A tryptophan on a β-strand, followed by valine, glutamate, tyrosine and arginine, marks the site studied here on a DUF1036 domain-containing protein from Streptosporangiales. The binder was an antibody Fv. All structures and outcomes were model predictions, and experiments might show different effects.

Target sequence: MELGPGHFTAYCVSLGWEWVEYRESPAPGAYCVKRKGDTMYLTQSRLDAGCRWRYHDPQAFHRFKGKSNYCYAYR

Starting Fv: VH: EVQLVQSGAEVKKPGESLKISCKGSGYTFTYYLTGWVRQMPGKGLEWMGVILPSENFIRYSPSFQGQVTISADKSISTAYLQWSSLKASDTAMYYCARGNINWGYSPPGQGLDVWGKGTTVTVSS VL: QSVLTQPPSASGTPGQRVTISCSGSSSNIGLYSVYWYQQLPGTAPKLFIYRNNQRPSGVPDRFSGSKSGTSASLAISGLRSEDEADYYCAAGDSSISAGVFGTGTKVTVL

In silico complex, binder last:
Amino acid sequence: MELGPGHFTAYCVSLGWEWVEYRESPAPGAYCVKRKGDTMYLTQSRLDAGCRWRYHDPQAFHRFKGKSNYCYAYR
Amino acid sequence: EVQLVQSGAEVKKPGESLKISCKGSGYTFTYYLTGWVRQMPGKGLEWMGVILPSENFIRYSPSFQGQVTISADKSISTAYLQWSSLKASDTAMYYCARGNINWGYSPPGQGLDVWGKGTTVTVSS
Amino acid sequence: QSVLTQPPSASGTPGQRVTISCSGSSSNIGLYSVYWYQQLPGTAPKLFIYRNNQRPSGVPDRFSGSKSGTSASLAISGLRSEDEADYYCAAGDSSISAGVFGTGTKVTVL
């Protein structure tokens, strides 16, 4: 079941970061970022947690829909 | 159809205020970045800043921080670029554009996939 | 000061291949995806390449992008008169936490 798009800025903010951005180094993917600070890579586990957080659904997980970040759940 | 419709050309004097608009249609406005780009006469493109209304997130290039205000009205799917006191050096074309968020929200990593036709601002004494 | 450097101009005859370089640094092209925009005279820019080498729907496959280290390149194969335009690269830049555009390249079809 498609829940909707994954918008991870609010998720990163909920964890004490400032925004989310795509980087290609050190590994391609999404990162939570602070101004002049460390970054945190969003592993698949963290992307799934972001979907659970955004949609309030313990069954939620992240998948790409083409090139887009989306959240899904099994019934 | 996805469109960005910008407000009309402006002729102003130094010291006057101005607010120009960019209305998005054909998509969920609050789920996309809206960015502003300046092009001075005969010059290249300059990234000014972006807004993501769903998360109330705004980011400016350092060159424009404190020089302009970016805002949005979600109820009418419209982004704004605003000056409190125009200078002659503000004479330029101003484009708005929609930012693709395929990899999550990311200033500065977004692509600008749909553009408005631009608003010409002329500031002369 | 953050900038992506492009040659001011490039030219070719119809059918030739033209390449446009975009030179950056470890704070921009080294970390972030590269985007390319075409600006026809008197019109708004249009996205031609995203994420280094991807084409949006409707952009001819004779346009291609690549990235190596802190530099990127746009190639136009089979050059046509309608390709005469200004071309800009763009990327994010971590040193300013903002986007940057390249200096722009005017392509002339001879």

Residues are numbered sequentially along each chain, without an antibody numbering scheme. Those labelled heavy or light belong to the binder, and all others to the target. Each round was compared with the parent sequence, the best design up to that point.

## Round 1: Light position 33

Light Ser33→Pro replaced a CDR-L1 residue that hydrogen-bonded to target Glu24. The change brought a predicted gain and entered the parent sequence. Proline lay against both Tyr22 and Glu24, so nonpolar contact, perhaps with a stiffer loop, seemed to outweigh the lost bond.

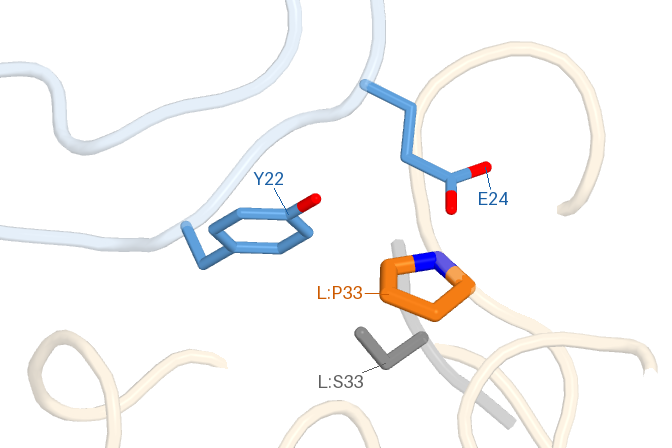
Light Ser33→Pro beside Tyr22 and Glu24, with the old side chain gray, the new one orange and target residues blue. In every panel, a dashed line is a polar contact in that particular model; the text counts only contacts that most of the models share.

## Round 2: CDR-L1 and CDR-L3

Light Leu31→Ile altered a residue that touched Ser25 and shared a backbone hydrogen bond with Glu24, while light Ser94→Gly removed a side chain that grazed Arg23. By the model, this variant was less likely to bind. Isoleucine kept the bond but lost Ser25, possibly because it branches closer to the backbone, and glycine made no lasting contact.

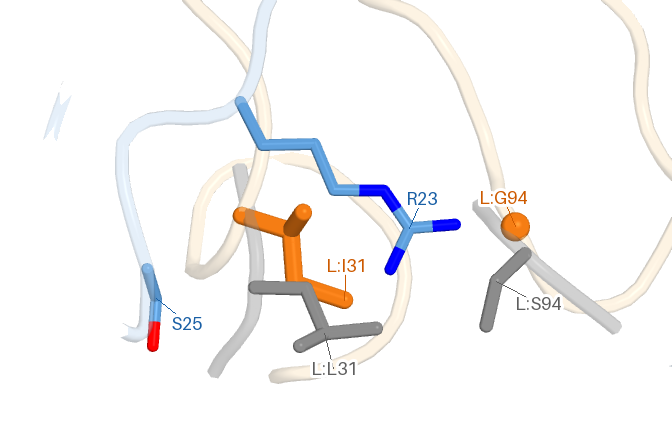
Light Leu31→Ile and Ser94→Gly, with target Arg23 and Ser25.

## Round 3: Heavy 104 and light 32

Heavy Gly104→Arg, near Val20, accompanied light Tyr32→His, where the tyrosine lay against Glu21 and Arg23 and hydrogen-bonded to both. A predicted loss followed. The Fv shifted, with arginine reaching Phe64 and Lys67. Histidine touched Glu21 and bonded to the Tyr22 backbone, but its shorter reach may have cost the original bonds.

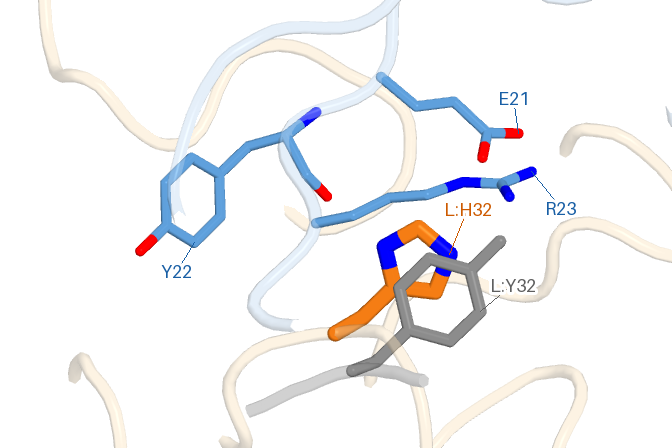
Light Tyr32→His among target Glu21, Tyr22 and Arg23.

## Round 4: CDR-H2, CDR-H3 and CDR-L3

Heavy Glu55→Arg replaced a residue that touched His7 and Thr9 and bonded to the backbone of Thr9 and Ala10. With it came heavy Ile101→Met, near Lys67, light Ser94→Asn, near Arg23, and light Ser97→Ala, against Trp19. The model judged binding less likely. Arginine touched only Ala10, asparagine still grazed Arg23, and methionine and alanine held nothing steadily. Thinner contact around Thr9 and Trp19 was a plausible cause.

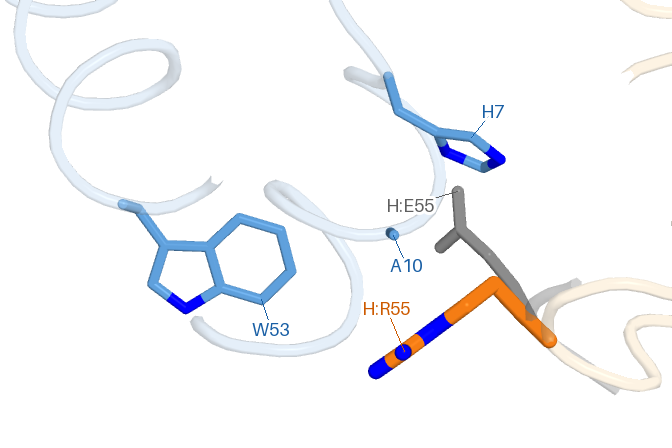
Heavy Glu55→Arg with target His7, Ala10 and Trp53, the old binder laid onto the new pose.

## Round 5: Heavy 102 and 104, light 51 and 97

Heavy Asn102→Gly and Gly104→Lys altered residues that brushed Lys67 and Val20, respectively. Light Arg51→Gly removed a hydrogen-bond partner of Tyr22, and light Ser97→Thr sat against Trp19. Together they gave a predicted loss. Threonine preserved its contact, but the new heavy residues only skimmed the target and nothing at light 51 replaced the bond, which may have mattered.

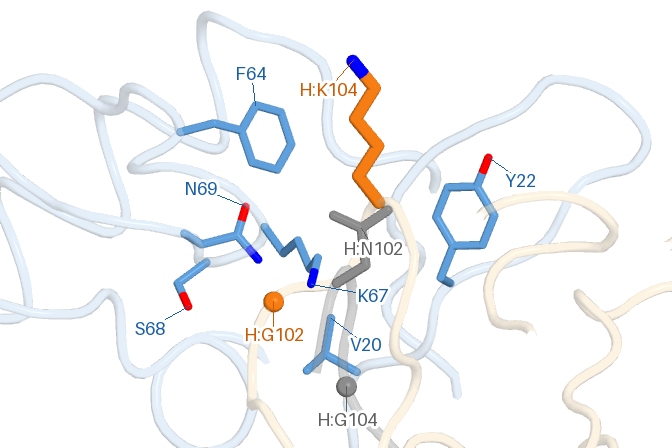
Heavy Asn102→Gly and Gly104→Lys, with target Val20, Tyr22, Phe64, Lys67, Ser68 and Asn69.

## Round 6: CDR-L2, heavy 100 and light 94

Light Arg51→Glu and Asn52→Asp replaced residues bonded to Tyr22 and Glu24, respectively. Heavy Asn100→Asp, against Lys67, and light Ser94→Ile, near Arg23, completed the set. The predicted loss was large, and the model could not place the Fv reliably. Repulsion between the new CDR-L2 carboxylates and Glu24 was possible, though no contacts were available to confirm it.

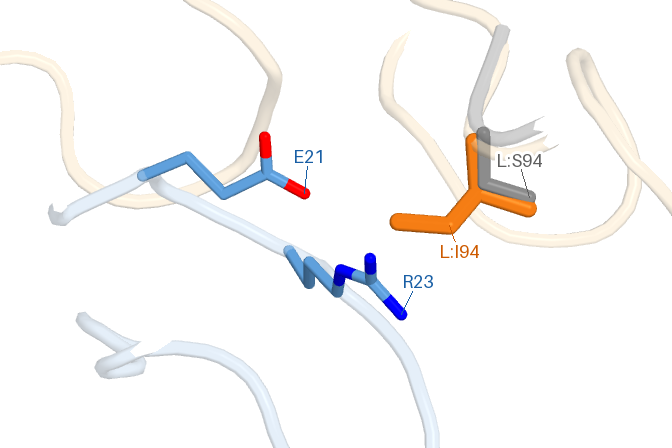
Light Ser94→Ile with target Glu21 and Arg23, the variant laid onto the earlier design's pose.

## Round 7: Heavy 55, 105 and 106, light 97

Heavy Tyr105→Gln altered a residue that lay on Val20 and bonded to its backbone. It was combined with heavy Glu55→Tyr at Thr9 and Ala10, heavy Ser106→His near Glu21 and Tyr22, and light Ser97→Asp at Trp19. This variant was far less likely to bind, by the model. No dependable pose emerged, so losing the aromatic ring at heavy 105 was only one candidate explanation.

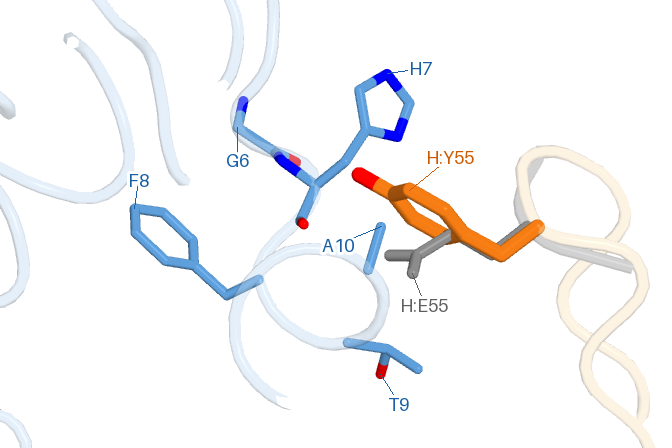
Heavy Glu55→Tyr with target Gly6, His7, Phe8, Thr9 and Ala10, the variant laid onto the earlier design's pose.

## Round 8: Heavy 55, 58 and 103, light 50

Heavy Trp103→Pro removed a large ring touching Tyr22, Ala30, Leu47, Phe64 and Asn69, and heavy Glu55→Leu gave up the bonds to Thr9 and Ala10. Heavy Ile58→Thr and light Tyr50→Asp altered residues without steady target contact. The result was a predicted gain, and all four joined the parent sequence.

Proline settled against Pro5, Gly6 and His7, leucine covered His7, Thr9 and Ala10, and the framework aspartate formed a salt bridge with Lys67. Threonine remained out of contact. Heavy Tyr105 now reached Tyr22, suggesting that it took over surface the tryptophan had vacated. No single change could be credited.

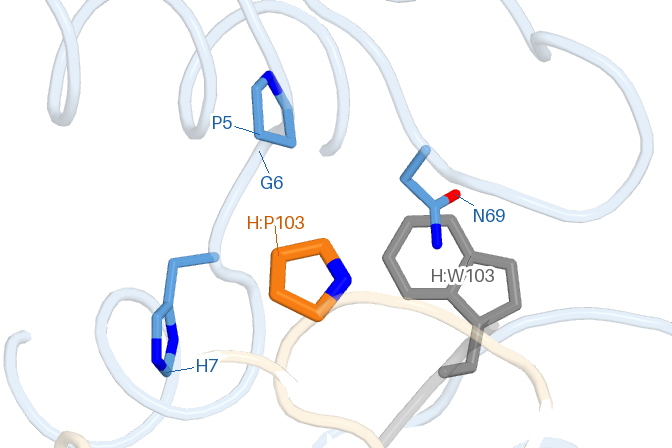
Heavy Trp103→Pro with target Pro5, Gly6, His7 and Asn69, the old binder laid onto the new pose.

## Round 9: Heavy 59 and 105

Heavy Arg59→Lys altered a residue lying on Trp19 near the like charge of Arg35. Heavy Tyr105→Arg replaced a residue that contacted Val20, Tyr22 and Ala30 and hydrogen-bonded to Asn69. The model predicted a large loss. Lysine kept Trp19, but the Fv moved and the new arginine merely brushed Lys67. As in round 7, this suggested that the partly nonpolar surface there favored an aromatic ring.

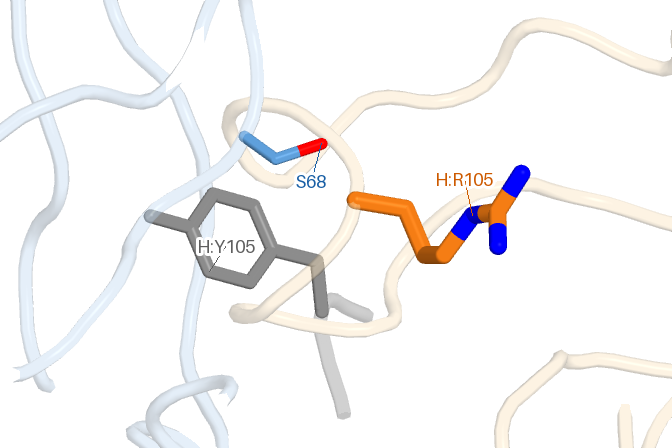
Heavy Tyr105→Arg with target Ser68, the old binder laid onto the new pose.

## Round 10: Heavy 55 and 109

Heavy Leu55→Trp enlarged the residue covering His7, Thr9 and Ala10, while heavy Gly109→Gln added a side chain near Tyr22. Predicted binding was essentially unchanged, and the parent sequence stayed. Tryptophan kept His7 and Ala10 but lost Thr9, and glutamine found no partner. Extra bulk at heavy 55 appeared tolerated, without evident benefit.

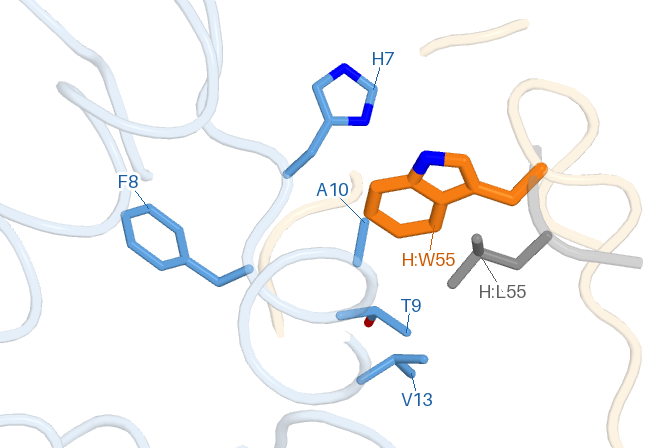
Heavy Leu55→Trp with target His7, Phe8, Thr9, Ala10 and Val13.

## Round 11: Heavy 57 and 110

Heavy Phe57→Asn replaced a ring resting on Trp19, and heavy Gln110→Glu altered a residue with no stable contact. By the model, the variant was more likely to bind, and it became the parent sequence. Asparagine still touched Trp19 and added a hydrogen bond to the Glu18 backbone. Heavy Leu33 and Leu52 also reached Trp19, and heavy Arg59 formed a salt bridge with Glu21. The smaller residue may have let its neighbors close in, although the glutamate, still out of contact, could have contributed.

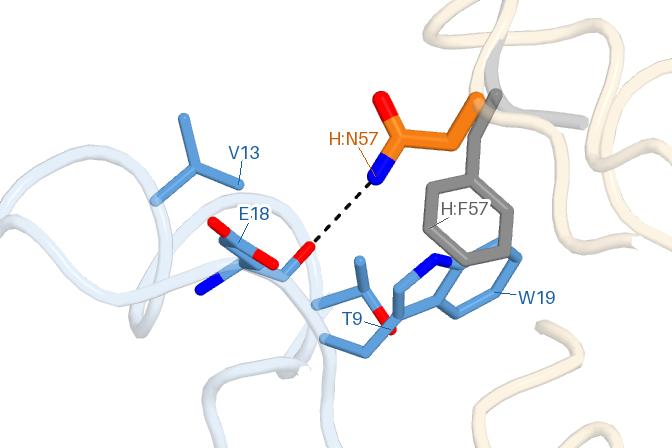
Heavy Phe57→Asn with target Thr9, Val13, Glu18 and Trp19.

## Round 12: CDR-H2 and light 96

Heavy Leu52→Tyr, Asn57→Gly and Arg59→Gly altered residues around Trp19 that also engaged Thr9, Glu18 and Glu21, respectively. Light Ile96→Val altered one whose backbone bonded to Arg35. A large predicted loss resulted. None of the replacements held the target, and heavy Leu33 also left Trp19. Dismantling the cluster around this ring was the likeliest cause.

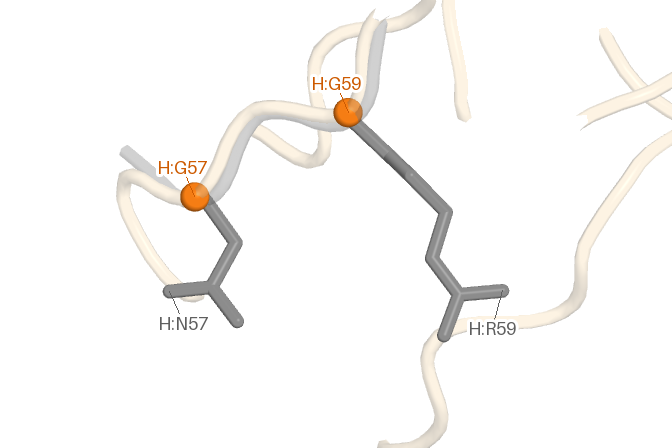
Heavy Asn57→Gly and Arg59→Gly, the old binder laid onto the new pose, with no target residue close enough to draw.

## Round 13: CDR-H3 and light 52

Heavy Ile101→Leu, Asn102→Asp and Ser106→Arg replaced residues that touched Lys67, bonded to Ser68 and paired with the Val20 backbone, respectively. Light Asn52→Trp removed a hydrogen-bond partner of Glu24. Binding became less likely in the model. Leucine moved to Pro5, aspartate to His7 and Phe8, and tryptophan to Lys67, while arginine only grazed Trp19 and Val20. These contacts apparently did not repay the lost bonds.

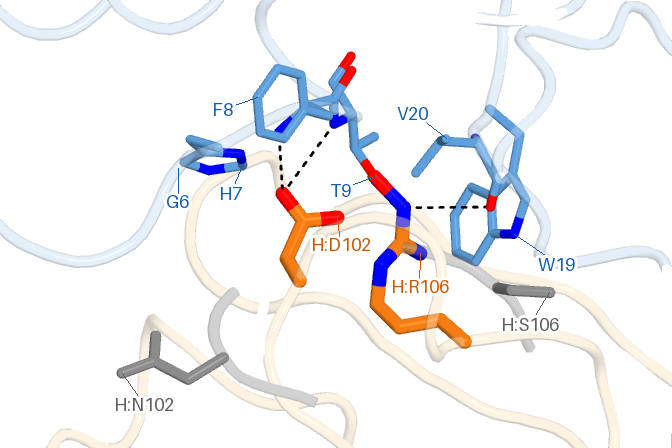
Heavy Asn102→Asp and Ser106→Arg with target Gly6, His7, Phe8, Thr9, Trp19 and Val20, the old binder laid onto the new pose.

## Round 14: Heavy 106 and light 96

Heavy Ser106→Lys and light Ile96→His altered residues whose backbones bonded to Val20 and Arg35, respectively. The pair produced a predicted loss. Both bonds disappeared, with lysine skimming Tyr22 and Phe64 and histidine lacking a steady partner. Histidine, arginine and lysine at heavy 106 had each accompanied losses, suggesting that a small residue let the loop approach the strand.

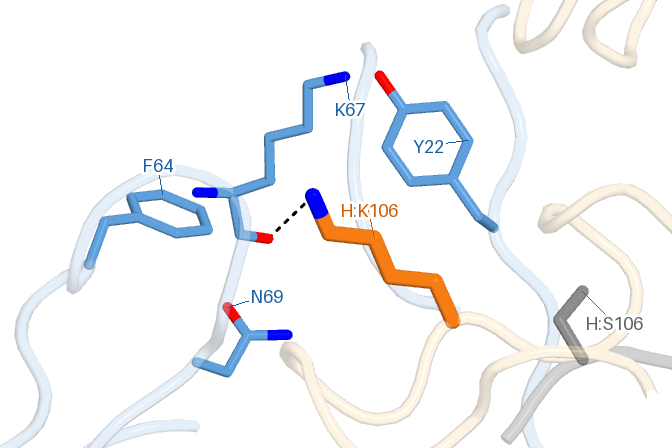
Heavy Ser106→Lys with target Tyr22, Phe64, Lys67 and Asn69, the old binder laid onto the new pose.

## Round 15: Heavy 54 and 101

Heavy Ser54→Lys replaced a hydrogen-bond partner of His7, and heavy Ile101→Met a residue against Lys67. The model rated the variant less likely to bind. Lysine touched His7 without the bond and brought positive charge near target Arg54, probably an unfavorable pairing. Methionine made only glancing contact with Lys67 and Asn69.

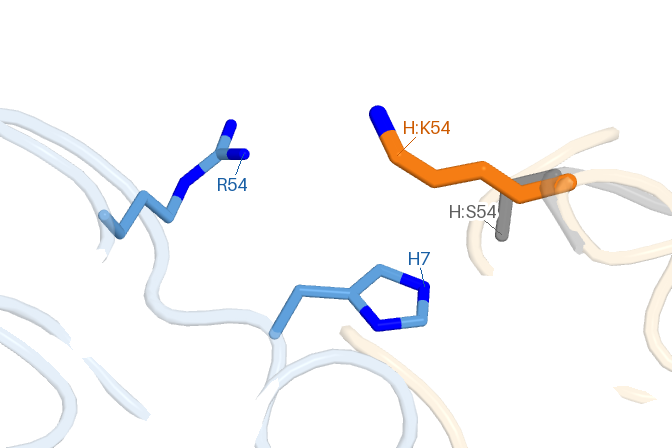
Heavy Ser54→Lys beside target His7 and Arg54.

## What the predictions favored

The best design came from round 11 and carried light Ser33→Pro and Tyr50→Asp with heavy Glu55→Leu, Phe57→Asn, Ile58→Thr, Trp103→Pro and Gln110→Glu. By the model, it was far more likely to bind than the start, although confidence in its interface was moderate.

Final Fv: VH: EVQLVQSGAEVKKPGESLKISCKGSGYTFTYYLTGWVRQMPGKGLEWMGVILPSLNNTRYSPSFQGQVTISADKSISTAYLQWSSLKASDTAMYYCARGNINPGYSPPGEGLDVWGKGTTVTVSS VL: QSVLTQPPSASGTPGQRVTISCSGSSSNIGLYPVYWYQQLPGTAPKLFIDRNNQRPSGVPDRFSGSKSGTSASLAISGLRSEDEADYYCAAGDSSISAGVFGTGTKVTVL

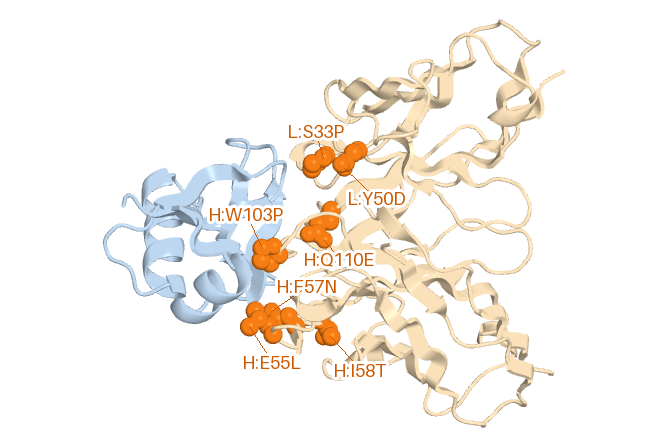
The final complex, with the target pale blue, the binder pale orange and side chains differing from the start as orange spheres.

The predictions favored enclosing Trp19 with heavy Leu33, Leu52, Asn57 and Arg59, which combined nonpolar contact with polar links to Glu18 and Glu21. The adjoining stretch, Val20 to Glu24, suited aromatic residues at heavy 105 and light 32, a small serine at heavy 106, proline at light 33 and a neutral hydrogen-bond donor at light 52. The patch from Pro5 to Ala10 accommodated nonpolar heavy Pro103 and Leu55, with heavy Ser54 bonding to His7, while Lys67 paired with an aspartate at light 50.

Predicted losses accompanied stripping the Trp19 cluster, replacing either key tyrosine, enlarging heavy 104 or 106, and placing acids near Glu24 or lysine near target Arg54. Only light Ser33→Pro was tested alone, so the other preferences remained inferences from combined changes.